# A nanobody against a PadR-like regulator

The target is a predicted PadR-like transcriptional regulator from Methanobrevibacter, or possibly one domain of it.

Target sequence: MAMFRRKKNVDQLSKKIMRHCSNGLTHIIILWIISKEKIHGYGIMKKLDEFFSSCNPTEYNKTNSSKIYPILRKLEKTGIIKGEWGVSNNKSVKYYSLTEEGEILLKSFKSEFAHLINSPLWLSFIEDMSDNEMHKVENDEKCN

Starting nanobody, numbered sequentially along the chain: EVQLVESGGGLVQAGGSLRLSCVASGIISDDNFMAWYRQPPGNERDWVATIYGGDIEYADSVKGRFTVSRDNAKNTLYLQMNSLEPEDTATYYCWDDKNEIWGQGTLVTVSS

Co-folded model of the target and the binder:
């Protein structure tokens, strides 16, 4: 009973932590998606599903409009994106694009990301967290 | 202040149908992202369906059985529920994201 309860608590904590990480990343990914094309909400949700399902197919929670449209409304309200009503498949839908402020914000994120991926501590963290094998051998001679 | 009032809940046999209404005290339009949620007895509130302009989405558990629609002239959001199952028993709530307001809820009981 105690070991079973501890495993269940760890599983719940793991899911909570991953959800917070996913939520933080989701805003940046939405901006990136909108920067590539003028796109409506269903299109954004499909691209988010493709992105996150490829990262963790066994534990991915499917994106839905109840999670995404409030984010889009806040980004529009704060002037980061702009929406224009249009038609898709004979239905009224809102298309999104970046504003000038949105482009500046995304450029700022790109700069911070570049600093992050060039950090030796970050690279050490990623290498450590991605290593599952006890006897893994780094073999540069394979390329020869 | 916008208020939402749900109605149309009640007792229905499995396989039956109900139509819920959510009447807004103010103007609602295609620019209002609105949703239906439900709270089964003793459980958390779950998402059921959303509507934003022509974009409509359903939770997998109700897709094909439930239909959401909006009548802007009546400031009313509808949820048509068909092929009801006992697992659909819940208090159903209307949400308007633009005004950040919930309705009071309407109880749906599906008997076997």
């Amino acid at each position: 009973m105690a070991m079973f309860r501890r495993k269940k608590n760890v599983d719940q904590l793991s899911k909570k932590i991953m959800r917070h990480c996913s939520n933080g990343l989701t805003h940046i990914i939405i901006l990136w998606i909108i920067s590539k094309e003028k796109i409506h909400g269903y299109g954004i949700m499909k691209k988010l599903d493709e992105f996150f399902s490829s990262c963790n197919p066994t534990e991915y929670n499917k994106t839905n409009s109840s999670k995404i449209y409030p984010i889009l409304r806040k980004l529009e309200k704060t002037g980061i994106i702009k929406g224009e009503w249009g038609v898709s498949n004979n239905k009224s839908v809102k298309y999104y694009s970046l504003t000038e402020e949105g482009e500046i914000l995304l450029k700022s994120f790109k700069s911070e990301f570049a600093h992050l991926i060039n950090s030796p501590l970050w690279l050490s963290f990623i290498e450590d967290m991605s290593d599952n094998e006890m006897h893994k051998v780094e073999n540069d001679e394979k390329c020869n | 202040e916008v208020q939402l009032v749900e109605s149309g809940g009640g007792l229905v046999q499995a396989g039956g149908s109900l139509r819920l209404s959510c009447v807004a005290s103010g103007i609602i339009s295609d620019d209002n992202f609105m949703a239906w949620y439900r709270q089964p007895p003793g459980n958390e509130r779950d998402w059921v369906a959303t509507i934003y302009g022509g974009d409509i989405e359903y939770a997998d558990s109700v897709k094909g059985r439930f239909t959401v629609s909006r009548d802007n002239a009546k400031n009313t959001l509808y949820l048509q529920m068909n092929s009801l199952e006992p697992e659909d028993t819940a208090t159903y709530y209307c949400w308007d994201d633009k005004n950040e307001i919930w309705g009071q809820g309407t109880l749906v009981t599906v008997s076997s």

All structures and binding outcomes described here are computed predictions, and none comes from an experiment.

## F33→Y

The first variant adds a hydroxyl to the binder's F33, a CDR1 residue lying against target S65, S66, Y69 and P70. The substitution is predicted to be severely damaging, and the starting design remains the baseline. No reliable binding arrangement emerges, perhaps because this helical surface leaves little room for a polar tip on the ring.

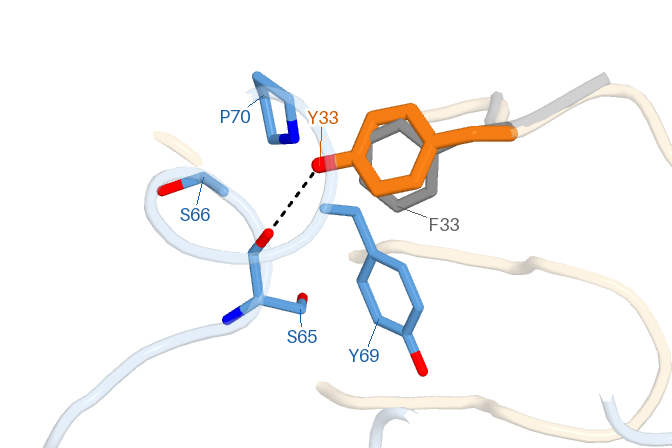
F33→Y beside S65, S66, Y69 and P70, with the old side chain gray, the new one orange and target residues blue. Here and below, any dashes link polar atoms that lie close in one sampled model; the text follows the consensus of the predictions, so the two can differ.

## D31→L

Binder D31, also in CDR1, touches target W85 and forms a salt bridge with K94. With leucine here, the variant ranks far lower and cannot be placed with confidence. Leucine might suit the tryptophan, but it offers the lysine no countercharge, which probably matters more.

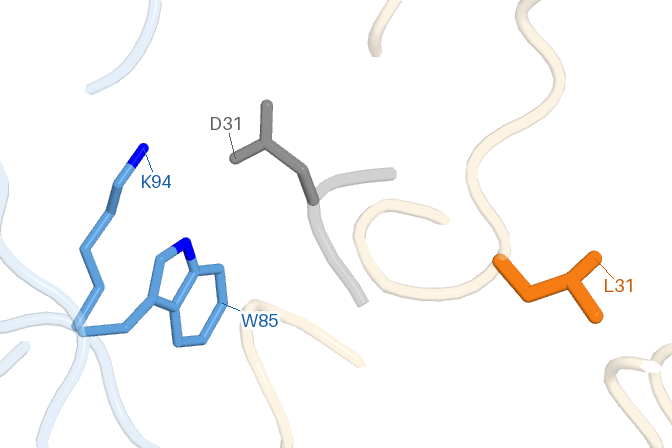
D31→L overlaid on the baseline pose, with target W85 and K94.

## G54→R

In CDR2, binder G54 makes a backbone-to-backbone hydrogen bond with S92 on a target strand. Arginine in its place is expected to hurt badly, and leaves the pose uncertain. Such close main-chain pairing may depend on glycine's small size or its unusual backbone freedom.

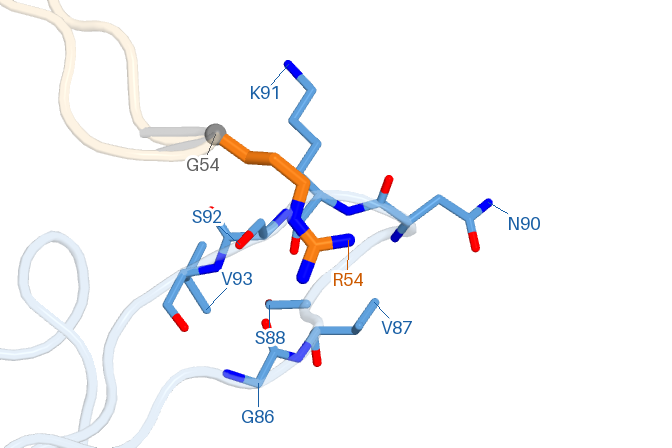
G54→R overlaid on the baseline pose, near target K91, S92 and V93.

## D31→N and G53→F

This variant neutralizes binder D31, the partner of target W85 and K94, and adds a ring at G53, which only grazes W85 and S92. It ranks far lower, without a dependable pose. Either the lost charge or crowding in CDR2 could be responsible.

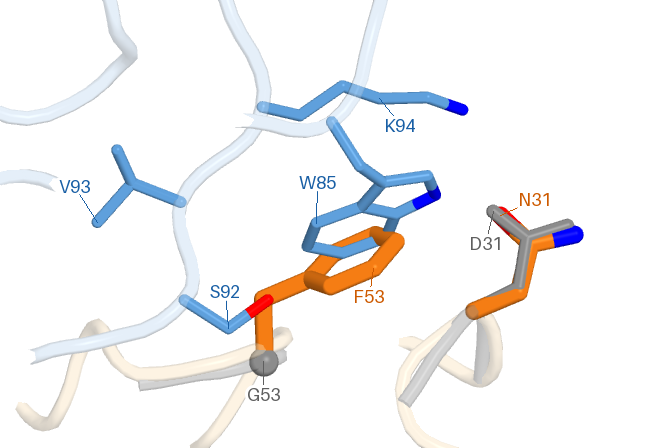
D31→N and G53→F overlaid on the baseline pose, with target W85, S92, V93 and K94.

## F33→R

Arginine replaces the binder ring that covers target S65, S66, Y69 and P70. The prediction is of heavy damage, with no convincing complex. Together with the tyrosine result, this suggests that the patch prefers a compact, wholly nonpolar face.

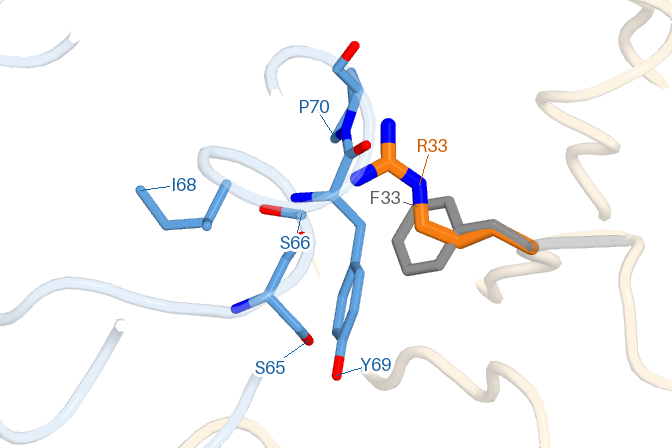
F33→R overlaid on the baseline pose, with target S65, S66, I68, Y69 and P70.

## D55→E

Binder D55, in CDR2, hydrogen-bonds to target Y69. Lengthening it to glutamate is predicted to be advantageous, and this variant becomes the baseline.

E55 keeps the bond to Y69, adds hydrogen bonds to target H40 and the backbone of Y42, and rests against V93. The extra methylene appears to carry the carboxylate to donors that aspartate cannot reach.

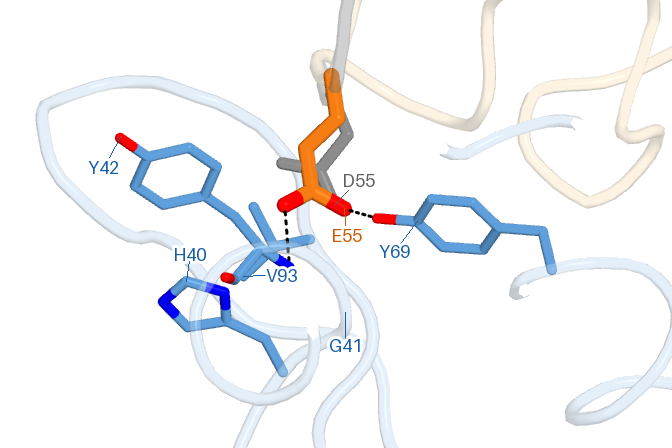
D55→E among target H40, G41, Y42, Y69 and V93.

## D30→P and T50→I

Binder D30, in CDR1, leans on target W85, while T50, in CDR2, touches S65 and S66 and hydrogen-bonds to S65. Proline and isoleucine together rank far below the baseline, and the binder's placement becomes doubtful. Isoleucine lacks the hydroxyl and proline may distort CDR1, but their effects cannot be separated.

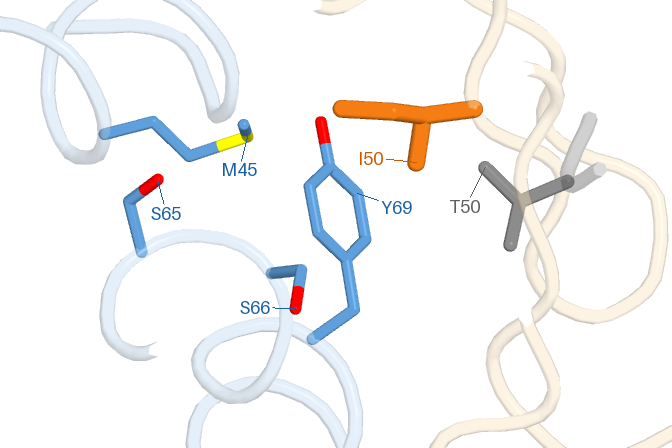
T50→I near target M45, S65, S66 and Y69.

## E55→H

Histidine takes the place of binder E55, which bonds to target H40, Y69 and the Y42 backbone and touches V93. The change is expected to hurt, so glutamate stays. H55 merely lies against Y42, suggesting that a rigid ring cannot serve the several donors that a carboxylate engages.

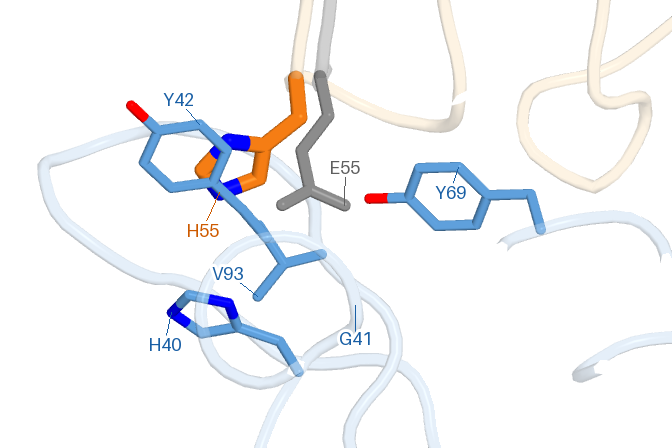
E55→H among target H40, G41, Y42, Y69 and V93.

## D97→I

In CDR3, binder D97 contacts target P70 and R73, holding the arginine through a salt bridge and a backbone hydrogen bond. Isoleucine here is predicted to be highly damaging and yields no trustworthy pose. A likely cause is the loss of negative charge beside R73.

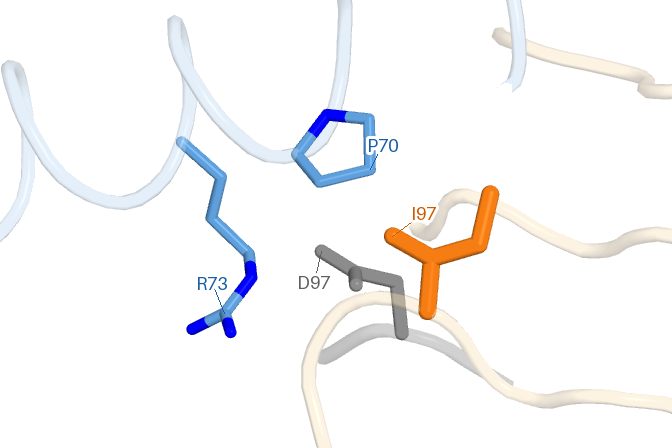
D97→I overlaid on the baseline pose, with target P70 and R73.

## G54→V and D97→E

Valine replaces binder G54, the backbone partner of target S92, and glutamate lengthens D97 beside P70 and R73. The pair ranks much lower, with the binding geometry unresolved. The charge survives, so added bulk or altered reach at either site may be the cause.

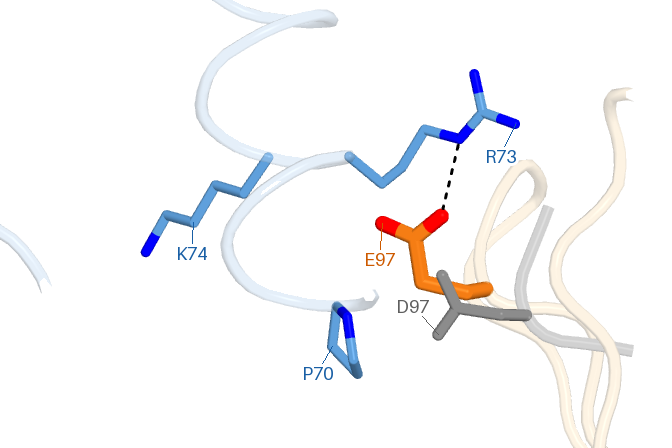
D97→E beside target P70, R73 and K74.

## G54→V

Here valine alone is introduced where the binder's backbone meets target S92. This variant also ranks far lower and lacks a credible pose. Valine is therefore enough to account for the previous result, and, like arginine, it probably disturbs a loop that relies on glycine.

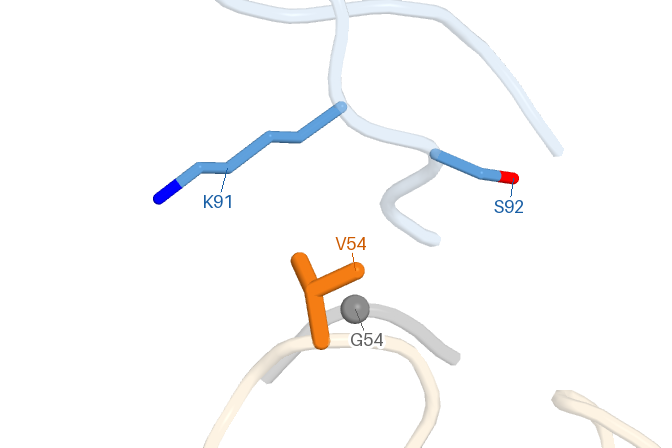
G54→V beside target K91 and S92.

## E57→D

Binder E57, in CDR2, touches target N64 and hydrogen-bonds to both the side chain and backbone of S65. Shortening it is predicted to be tolerated, but with no clear gain the baseline keeps E57.

D57 lies against S65 and retains one hydrogen bond to it, losing the backbone bond and the N64 contact. Elsewhere, binder K63 comes near the like-charged target K62. An acid that can reach S65 seems sufficient.

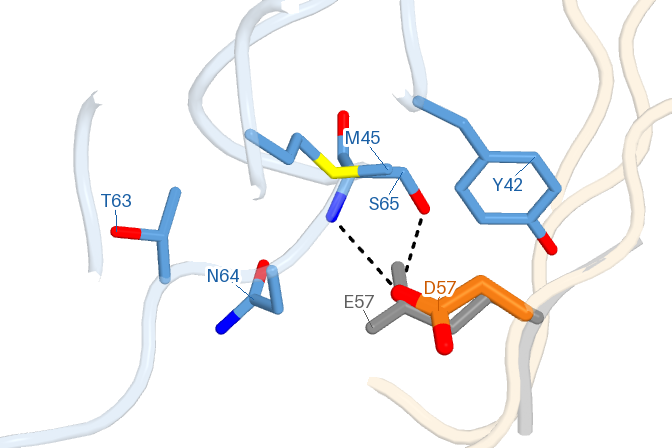
E57→D near target Y42, M45, T63, N64 and S65.

## G54→A and D97→E

This variant adds just a methyl group to binder G54, opposite target S92, and again extends D97 beside P70 and R73. It is expected to hurt greatly, and no pose is well supported. Even alanine may be too much at position 54, although the accompanying glutamate prevents a firm conclusion.

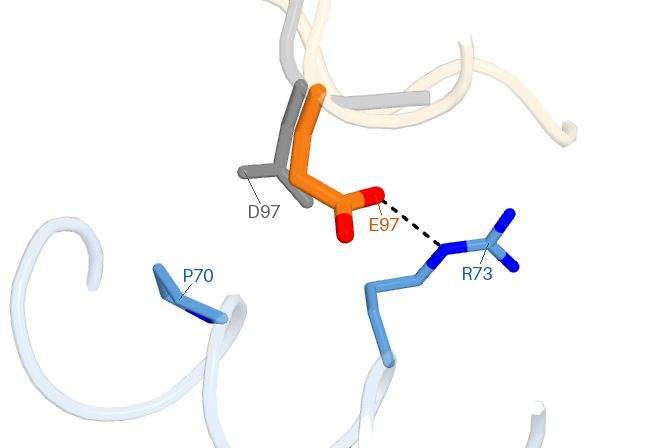
D97→E with target P70 and R73.

## T50→S and Y52→F

Two CDR2 side chains are trimmed. Binder T50 touches target S65 and S66 and bonds to S65, while Y52 nestles against Y69, W85 and K94 and hydrogen-bonds to the lysine. The variant ranks higher, and both substitutions join E55 in the baseline.

S50 keeps the hydrogen bond but gives up the packing. F52 keeps all three neighbors but loses the bond to target K94, and binder F33 no longer touches P70. These losses do not explain the gain, and neither substitution can be credited alone.

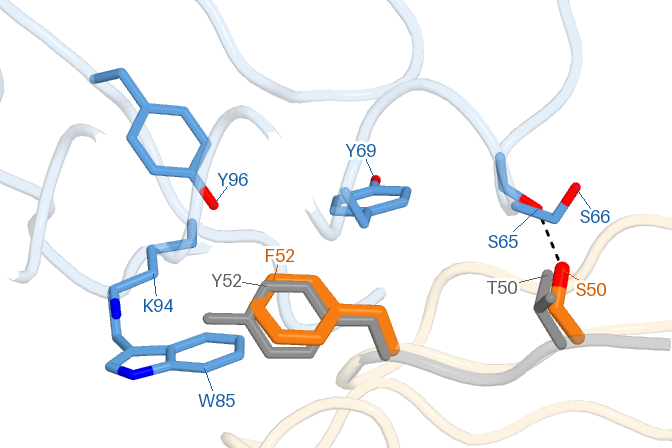
T50→S and Y52→F with target S65, S66, Y69, W85, K94 and Y96.

## D30→I and F52→L

Isoleucine replaces binder D30 beside target W85, and leucine replaces the F52 ring among Y69, W85 and K94. The combination is predicted to be very damaging, leaving the interface undefined. Leucine may fill this aromatic site poorly, though the loss of the acid at position 30 could also matter.

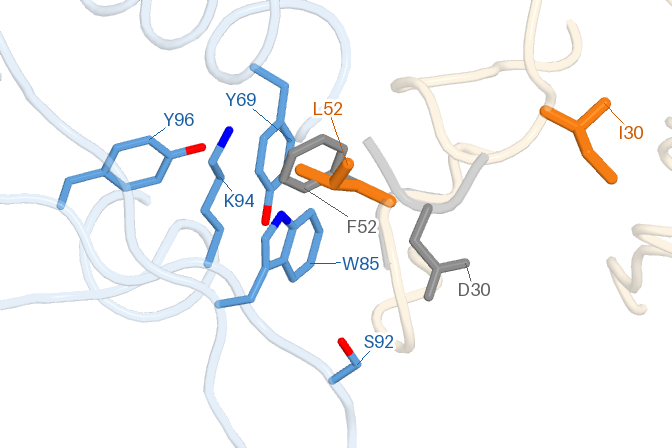
D30→I and F52→L overlaid on the baseline pose, with target Y69, W85, S92, K94 and Y96.

## F52→V and E100→D

Binder F52, which contacts target Y69, W85 and K94, shrinks to valine, while E100, a CDR3 salt-bridge partner of R73, shortens to aspartate. The variant falls far down the ranking and has no secure pose. A gap at position 52, an acid too short for R73, or both could explain this.

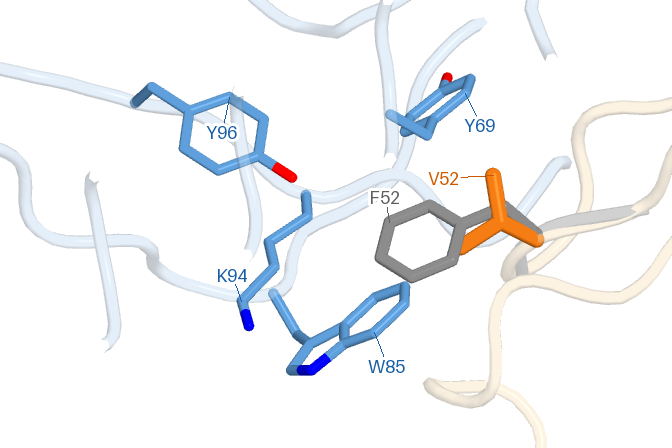
F52→V overlaid on the baseline pose, with target Y69, W85, K94 and Y96.

## F52→G and D97→E

Glycine removes the binder's side chain from among target Y69, W85 and K94, while glutamate replaces D97 at P70 and R73. This is expected to hurt severely, and the complex cannot be modelled reliably. Every variant lacking a ring at position 52 ranks far lower, which suggests that the ring matters, although each carries a second substitution.

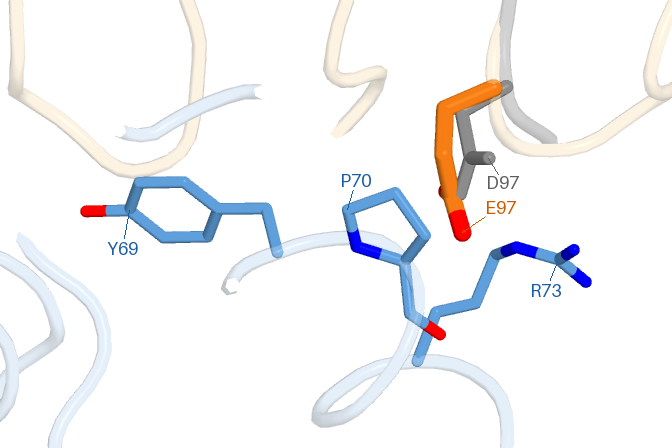
D97→E overlaid on the baseline pose, with target Y69, P70 and R73.

## The resulting design

The best design overall carries T50→S, Y52→F and D55→E. It ranks far higher than the start, and its interface is predicted with moderate confidence.

Final sequence: EVQLVESGGGLVQAGGSLRLSCVASGIISDDNFMAWYRQPPGNERDWVASIFGGEIEYADSVKGRFTVSRDNAKNTLYLQMNSLEPEDTATYYCWDDKNEIWGQGTLVTVSS

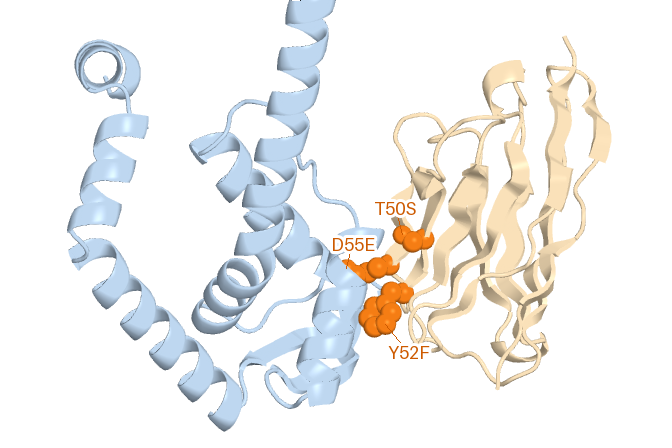
The whole final complex, with the target pale blue, the binder pale orange and the substituted side chains as orange spheres.

## What the target wants from a binder

The predictions favor two aromatic contacts surrounded by well-placed acids. Binder F33 covers target S65, S66 and Y69, and F52 sits among Y69, W85 and K94. Framework W47 adds contact with target N64 and S66, though it is never varied.

Among the binder's acids, D31 pairs with target K94, and D97 and E100 pair with R73. Position 55 does best with glutamate, which reaches target H40, the Y42 backbone and Y69. Position 57 accepts either acid beside target S65, which also bonds to a small hydroxyl-bearing residue at binder position 50. Glycine is favored at binder position 54, where the backbone pairs with target S92.

The clearest things to avoid in the binder are tyrosine or arginine at 33, hydrophobic replacements for D31 or D97, bulk at 54 and histidine at 55. Removing the ring at 52, enlarging G53, replacing D30, placing isoleucine at 50 and changing the length of either CDR3 acid also look unfavorable, but that evidence comes only from paired substitutions.